A binder for this site on a barstar family protein from Pinirhizobacter has to meet two kinds of surface at once. One is a helix crowded with aspartates and glutamates, whose charges need partners or water. The other is a stretch of strand and loop where nonpolar side chains lie among exposed backbone groups.

The target sequence: MNIPLEDFDLRDTTQSGTYVVDPTDMDRLAADGAAARLHIARVDLAQCRDKACLLKRLSGALGFDPASGSNWDNLQSQLHDLGWLDGDGYVVLLDHSDEIQGAAEDDLDDALDIFDEAGEFWRSRKVPFWTFMAMSTSRVSVA

The starting design, a minibinder of 63 residues: SKSRELLKYIRRLIEESEDPEELIEELKKIIDETRDEMKISSAFNFLAYLVERYEEQLEEEQQ

All structures and effects on binding described here came from computed models of the complex and the scoring of their interfaces, not from measurement.

In the starting model, the binder's helix 1 faced the acidic helix, with R4 and R11 forming salt bridges. Helix 3 laid F46 and Y49 against target V20 and M135, while binder P20 and Y54 met the target's tail around V142. Changes below always name binder residues.

The first design combined S41→T + N45→G + Y54→L. Loop residue S41 had grazed target T18 and D116. On helix 3, N45 had hydrogen-bonded to the backbone of target T18 and rested on Y19, and Y54 had bonded to the backbone of target V140 while covering V140 to V142. The result was inferior to the start by the score. No reliable pose emerged, perhaps because two hydrogen-bonding side chains were gone and glycine tends to loosen a helix.

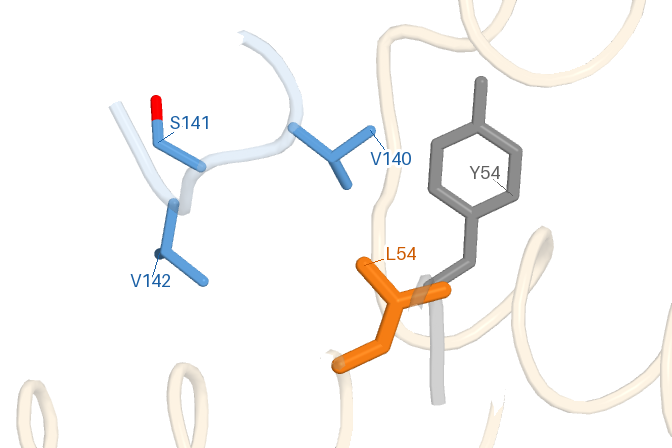
Y54→L is shown beside target V140, S141 and V142, with the old side chain gray, the new one orange and the target's residues blue. The close-ups each come from a single predicted structure, whose polar contacts are dashed; a bond that most other predictions lack is treated as absent in the text.

Next came K39→R + Y49→E. K39, in a loop, had no lasting partner, whereas Y49 had lain on target V20, V21 and M135 and bonded to the M135 backbone. This design was expected to be a weaker binder than the start. It could not be placed with confidence, and a carboxylate would plausibly be a poor substitute for a ring on that nonpolar patch.

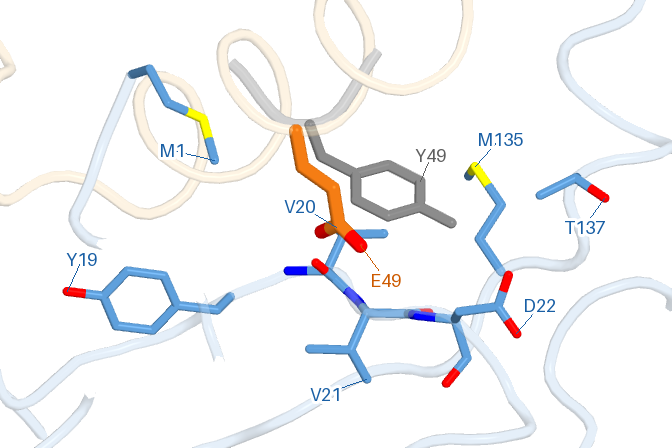
Y49→E is shown near target V20, V21 and M135, with the variant laid onto the earlier design's pose.

The single change L7→R replaced a helix 1 leucine that had leaned on target D109. It was superior by the score and became the current lead. R7 formed salt bridges with target D109 and D113, bonded to the D109 backbone and lay against L112. Nearby, binder K8 gained a bridge to target D109, and binder R4 traded target D106 for D113. Arginine probably suited the spot because its long stem preserved packing while its tip answered the surrounding negative charge.

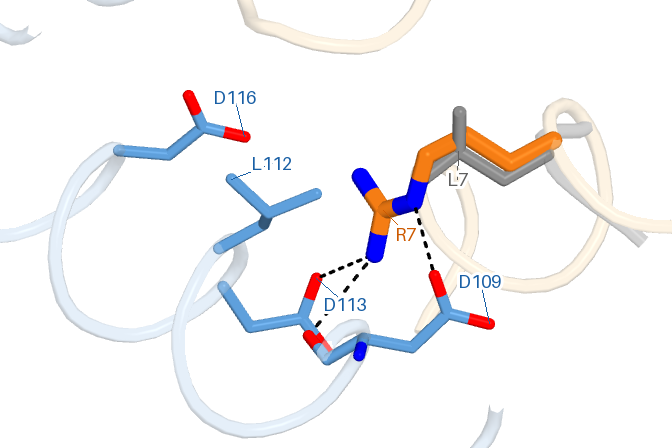
L7→R is shown with target D109, L112, D113 and D116.

On that background, E18→T + F46→Y + Y49→F altered a loop residue with no regular contact and the two rings on target V20 and M135. The score was essentially unchanged, and the current lead stayed. Binder T18 brushed target A143, and both rings kept their packing partners, although F49 lacked the bond to the target's M135 backbone. That bond may have been dispensable, unless the other changes offset its loss.

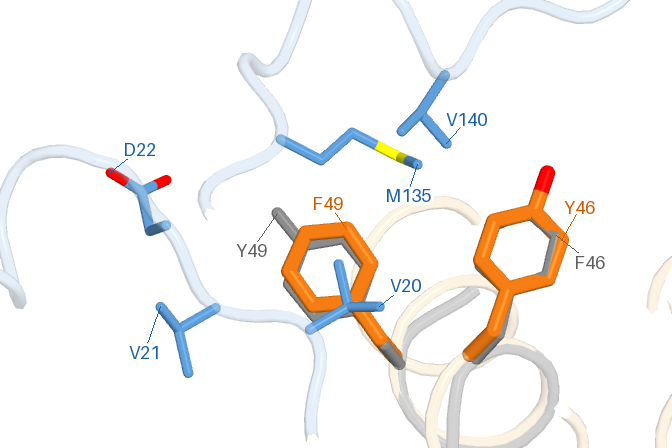
Y49→F and F46→Y are shown against target V20, V21 and M135.

S41→T was then tried alone, at the loop position that skimmed target T18 and D116. A weaker binder than the current lead was predicted. T41 made the same faint contacts, while the bridge from binder K8 to target D109 disappeared. The local contacts did not explain the decline.

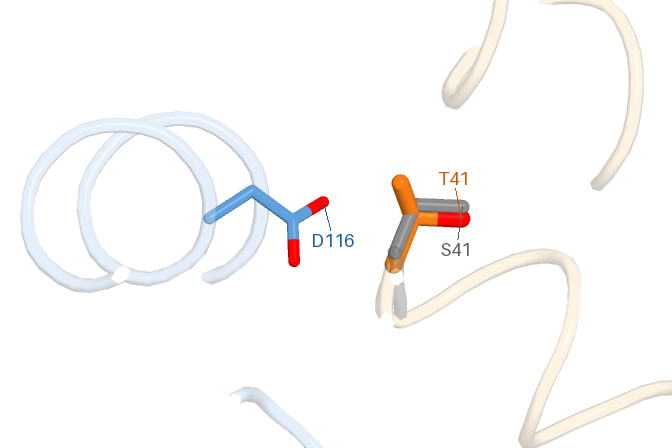
S41→T is shown next to target D116.

Another design made I14→L + P20→I + Y49→F. I14 on helix 1 had no consistent contact, P20 on helix 2 had touched target V142, and Y49 still sat on target V20, V21 and M135. This combination was expected to be a much stronger binder, and all three changes entered the current lead. L14 lightly met target M135, I20 covered target V140 and V142 and made a backbone-to-backbone hydrogen bond with S141, and F49 extended to target T137. Binder Y54 also bonded to the backbone of target S138, and binder E61 engaged target R139 and V142. Replacing proline frees a backbone NH and may have helped the target's tail settle, but no change could be credited alone.

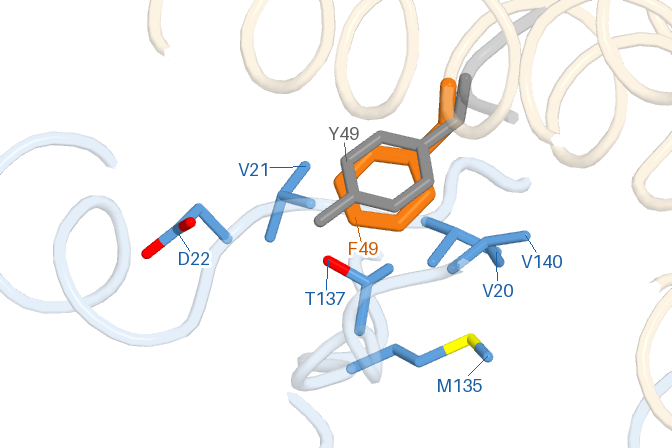
Y49→F is shown among target V20, V21, M135 and T137.

The pair I40→G + S41→T reworked the loop before helix 3, where I40 had rested on target R123 and S41 had grazed target T18 and D116. By the score it was superior, and both changes were carried forward. G40 had no stable contact and T41 remained marginal, so the contacts offered no explanation. Since threonine alone had been unfavorable earlier, glycine may have given the loop freedom to accommodate it.

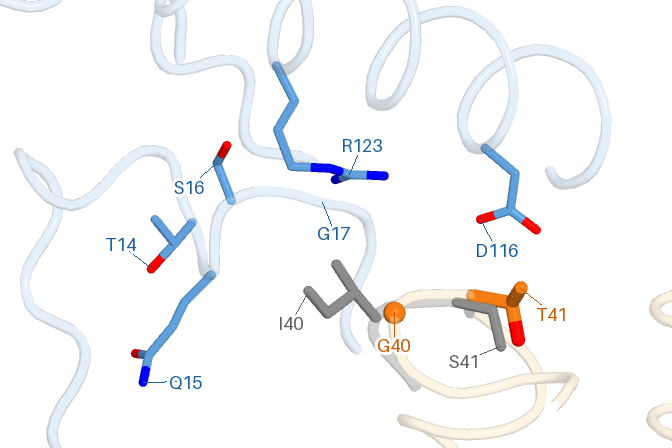
I40→G and S41→T are shown near target T14 to G17, D116 and R123.

In E15→K + L50→V, the helix 1 glutamate had no steady partner, and the helix 3 leucine only just reached target T137. The design was far inferior to the current lead by the score. K15 came faintly into contact with target E105, V50 held no contact, and binder I20 lost target V140. Valine is shorter and less suited to helices than leucine, so it might have disturbed the support for the target's tail.

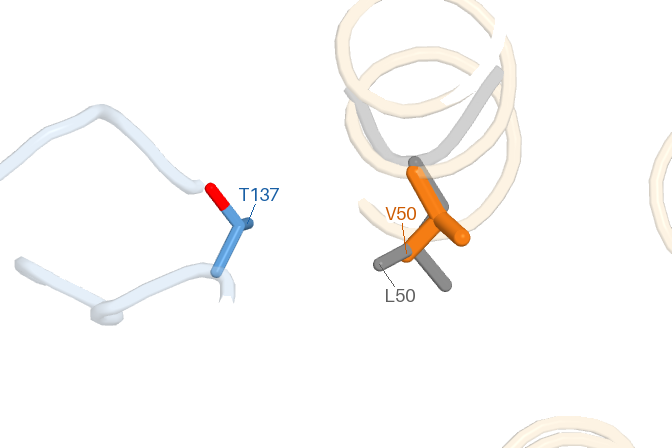
L50→V is shown beside target T137.

The changes D19→M + N45→V + F46→Y followed. Loop residue D19 had skirted target V140 and S141, N45 had held the backbone of target T18 and touched Y19, and F46 had covered target V20 and M135. The prediction was for a much weaker binder, with no dependable pose. Valine's side chain cannot supply asparagine's hydrogen bond, which was one possible cause.

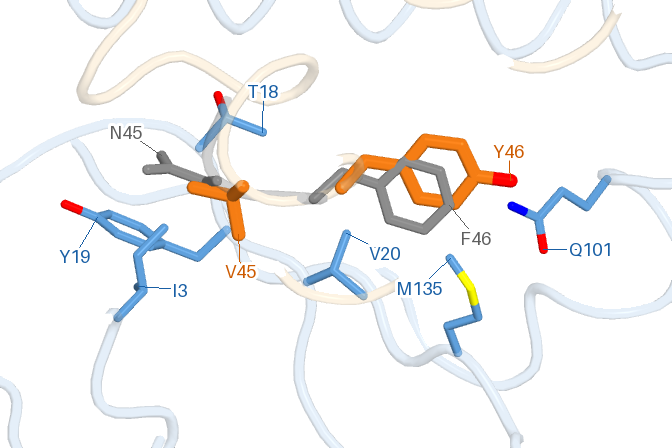
N45→V and F46→Y are shown with target T18, Y19, V20 and M135.

F49→Y + R53→K modified two helix 3 residues. F49 had spanned target V20 to D22, M135 and T137, and R53 had paired with target D22 while lying on T137. This design scored as inferior to the current lead. Y49 bonded to target D22 and the M135 backbone, and K53 kept the salt bridge, but neither packed against target T137. Among other rearrangements, binder I20 lost target V140 and binder K8 lost target E105. The added hydrogen bonds apparently did not repay these losses.

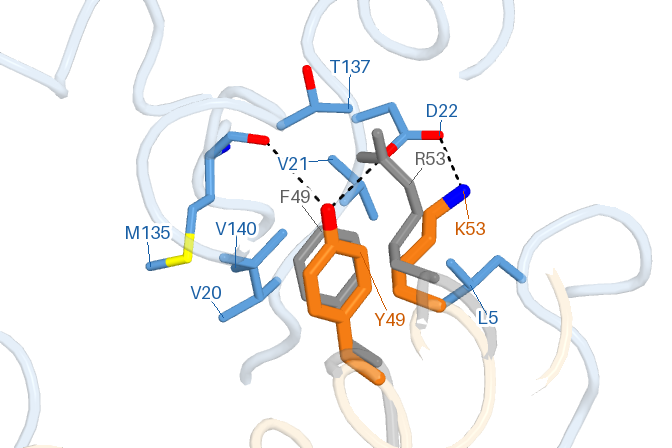
F49→Y and R53→K are shown near target V20, D22, M135 and T137.

L50→V then appeared by itself, shortening the leucine at the edge of target T137. This design was expected to be a far weaker binder. The pose shifted, with V50 grazing target V140 and binder F49 and Y54 gaining contacts there. Meanwhile, binder I20, F49 and K8 parted from target V140, T137 and E105, respectively. L50 thus seemed to help seat the whole binder despite making little direct contact, and its replacement could account for the earlier result with E15→K.

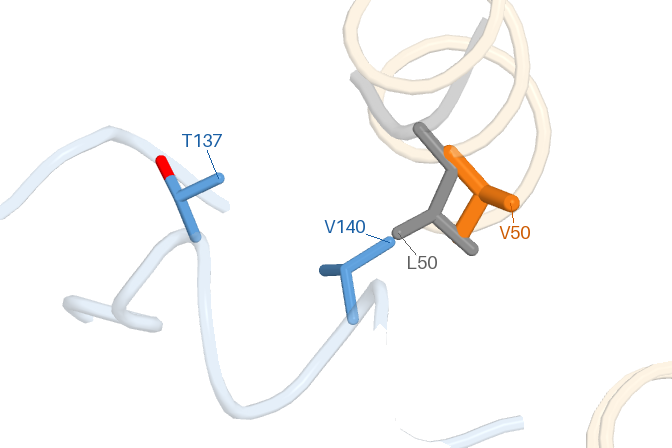
L50→V is shown with target T137 and V140.

Three aromatic rings arrived with T41→Y + N45→F + V51→Y. T41 had lightly touched target T18 and D116, N45 had bonded to the target's T18 backbone, and V51 on helix 3 had no regular partner. The score marked the design as greatly inferior. In a shifted pose, Y41 met target D116 and E120, F45 met target Y19 and V20, and Y51 met target M1. However, binder K8 lost its bridges to target E105 and D109, and binder I20 left target V140. The bulky rings probably gained their contacts by displacing a better arrangement.

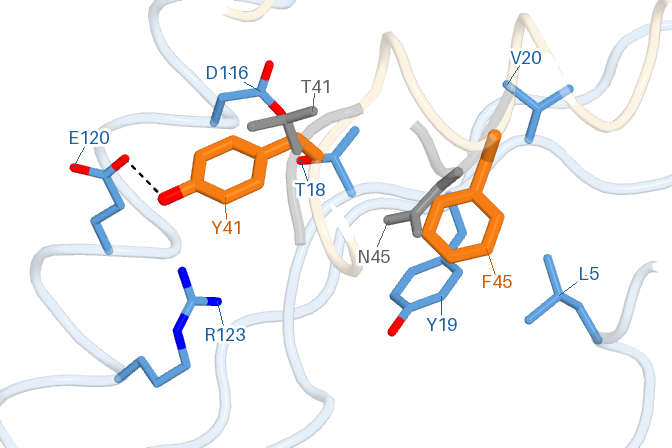
N45→F and T41→Y are shown among target T18, Y19, V20, D116 and E120.

K8→E + F46→Y + L50→V involved both kinds of surface. K8 had bridged to target E105, D106 and D109, F46 had lain on target V20 and M135, and L50 had brushed target T137. A much weaker binder was expected here. E8 found no partner, Y46 kept the same neighbors, and the pose moved, separating binder R7 from target D116 and binder I20 from target V140. Charge repulsion was likely, but L50→V alone had already caused a large drop, so the cost of reversing the charge remained unknown.

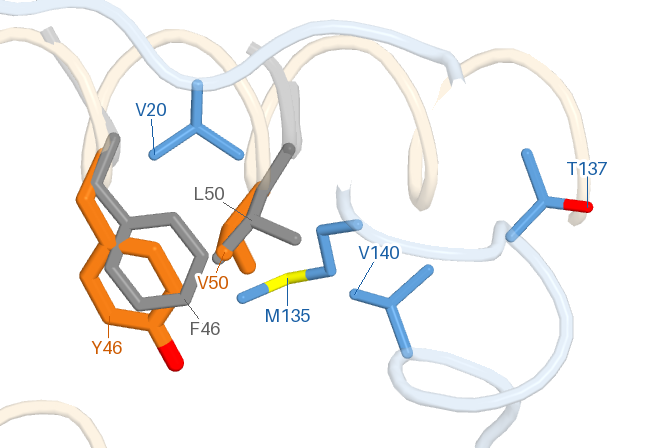
F46→Y and L50→V are shown near target V20, M135, T137 and V140.

D32→E + V51→I changed residues on helices 2 and 3, neither of which had steadily touched the target. The design scored about level with the current lead and was not retained. Both new side chains stayed out of contact, which probably explained the tolerance, although some contacts around the target's tail were rearranged.

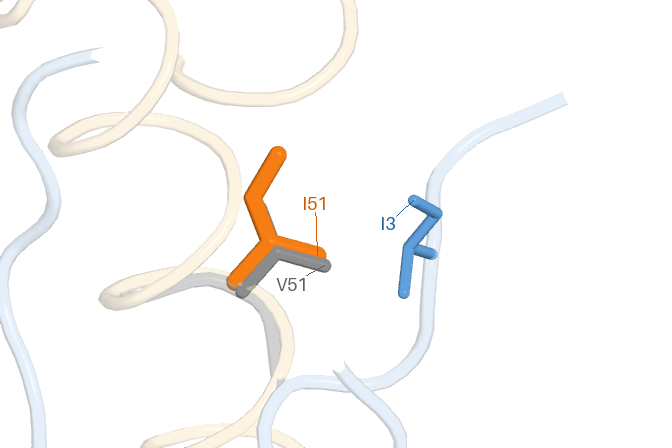
V51→I is shown beside target I3.

With E18→F + S42→K, the changes fell on a loop glutamate that skimmed target V140 and S141, and on a helix 3 serine that sat against target T18 and hydrogen-bonded to D116 through both backbone and side chain. This design was far inferior by the score, and its placement was uncertain. Lysine might seem a natural partner for aspartate, but it was probably too long to reproduce serine's close fit at the start of the helix. The phenylalanine could also have contributed.

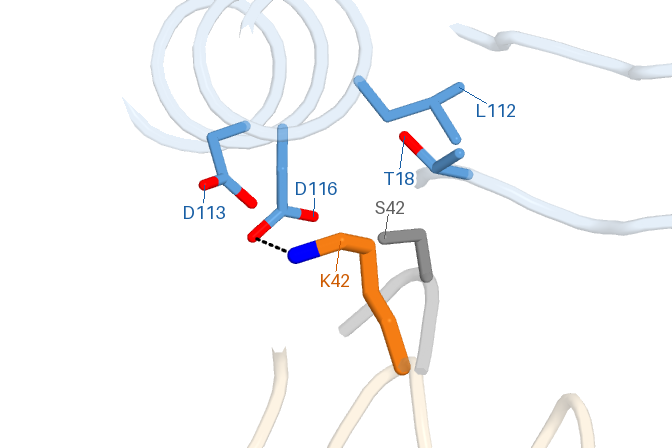
S42→K is shown with target T18, L112, D113 and D116.

F46→L + F49→Y + E52→K ran along helix 3. Both phenylalanines had covered target V20 and M135, while E52 had bonded to the backbone of target L5, close to the like charge of E6. Predicted binding was about the same, so the current lead stood. L46 kept the packing partners, Y49 retained target T137 and bonded to the M135 backbone, and K52 formed a salt bridge with target E6. Position 46 seemed not to require a ring, though gains and losses may have cancelled.

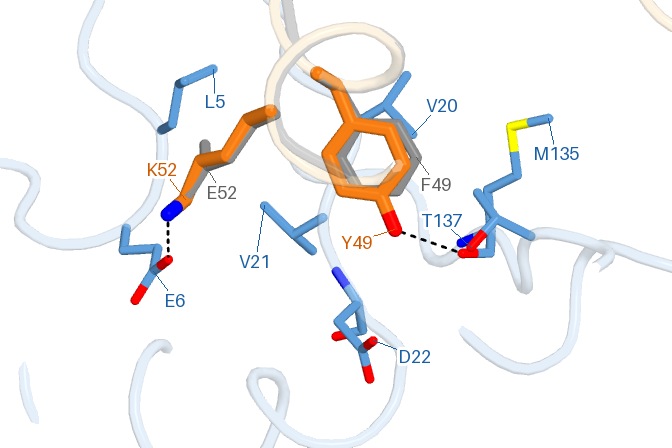
F49→Y and E52→K are shown near target L5, E6, V20, M135 and T137.

In E18→I + F49→M, the loop glutamate had been at the fringe of target V140 and S141, and the ring had spread over target V20 to D22, M135 and T137. The outcome was a design expected to bind much more weakly. I18 made no lasting contact, and M49 turned to target L5, F8 and Y19. Binder S1, K8 and I20 lost their links to target D113, E105 and V140, respectively. A flexible methionine may have been unable to hold the patch as a broad ring did, although the two changes were not separated.

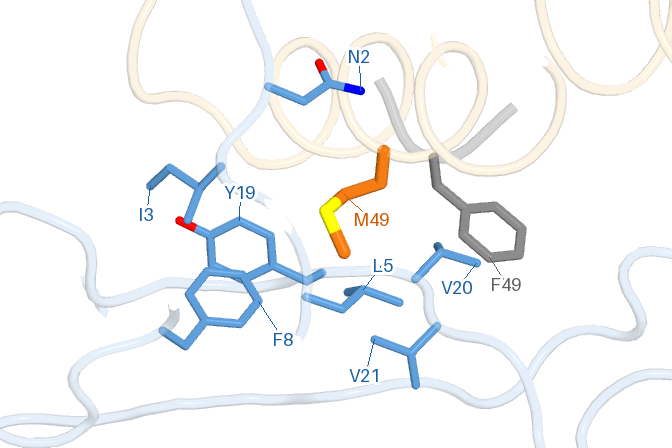
F49→M is shown among target L5, F8, Y19, V20 and V21.

I10→V trimmed a helix 1 residue that had no stable contact with the target. It was comparable by the score and was not adopted. V10 also stayed clear of the target, while binder D19 gained target A143 and binder R7 lost its bridge to target D116. The fold presumably absorbed the missing methyl group.

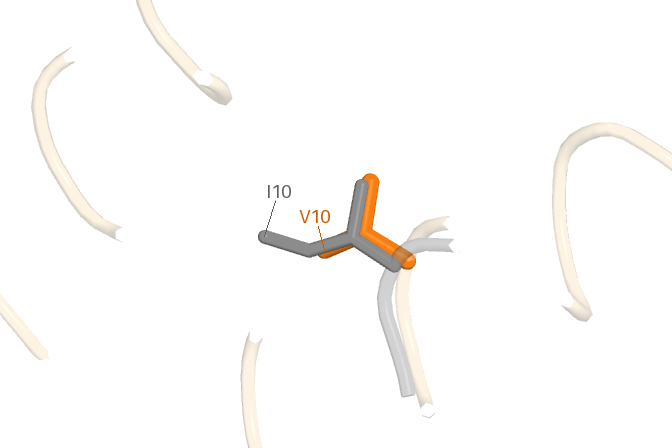
I10→V is shown with no target residue close enough to be drawn.

E56→A removed a helix 3 carboxylate that had sat near the negative charge of target E6. The design was expected to be neither appreciably stronger nor weaker as a binder, and the current lead remained. A56 had no steady contact, suggesting that any repulsion at this edge had been mild.

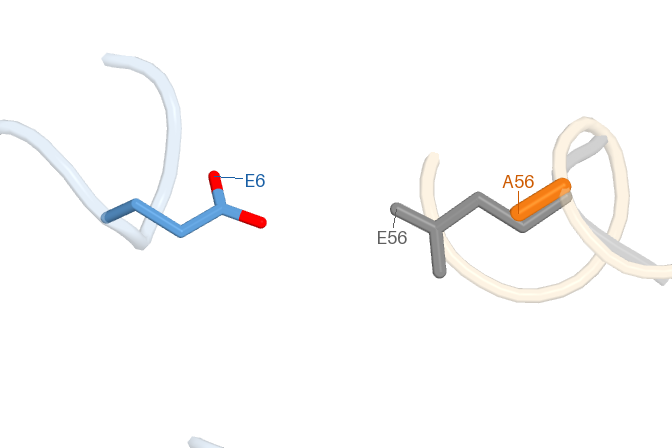
E56→A is shown next to target E6.

The best design overall therefore carried L7→R + I14→L + P20→I + I40→G + S41→T + Y49→F. It had a confidently predicted interface and was expected to be a far stronger binder than the start.

Its sequence: SKSRELRKYIRRLLEESEDIEELIEELKKIIDETRDEMKGTSAFNFLAFLVERYEEQLEEEQQ

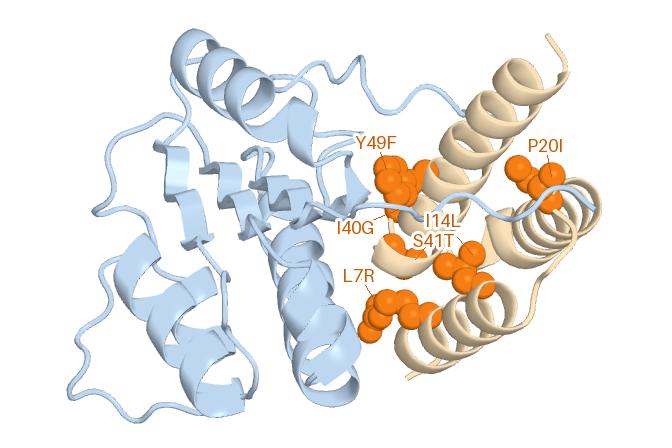
The whole final complex is shown with the target pale blue, the binder pale orange and the side chains that differ from the start as orange spheres.

Against this target, the predictions favored a positive face on binder helix 1, with R4, R7, K8 and R11 meeting the target's acids from E105 to D116. Arginine at position 7 was the only change shown to help on its own. For the target's V20, V21 and M135 patch, they favored a nonpolar side chain at binder position 46 and an aromatic ring at 49, where tyrosine offered no evident advantage over phenylalanine. Near the target's tail, they favored keeping binder L50, and the best model had I20, introduced together with L14 and F49, resting on target V140.

Around these positions, the favored design kept compact hydrogen-bonding residues, S42 for target D116 and N45 for the target's T18 backbone, preceded by G40 and T41 as a pair. Binder R53 paired with target D22, and binder Y54 offered the tail both a ring and a hydrogen bond. The predictions argued most directly against valine at binder position 50, and against threonine at 41 on its own. Less certainly, because the changes came in groups, they disfavored an acid at 8 or 49, methionine at 49, lysine at 42, leucine at 54, and glycine, valine or phenylalanine at 45.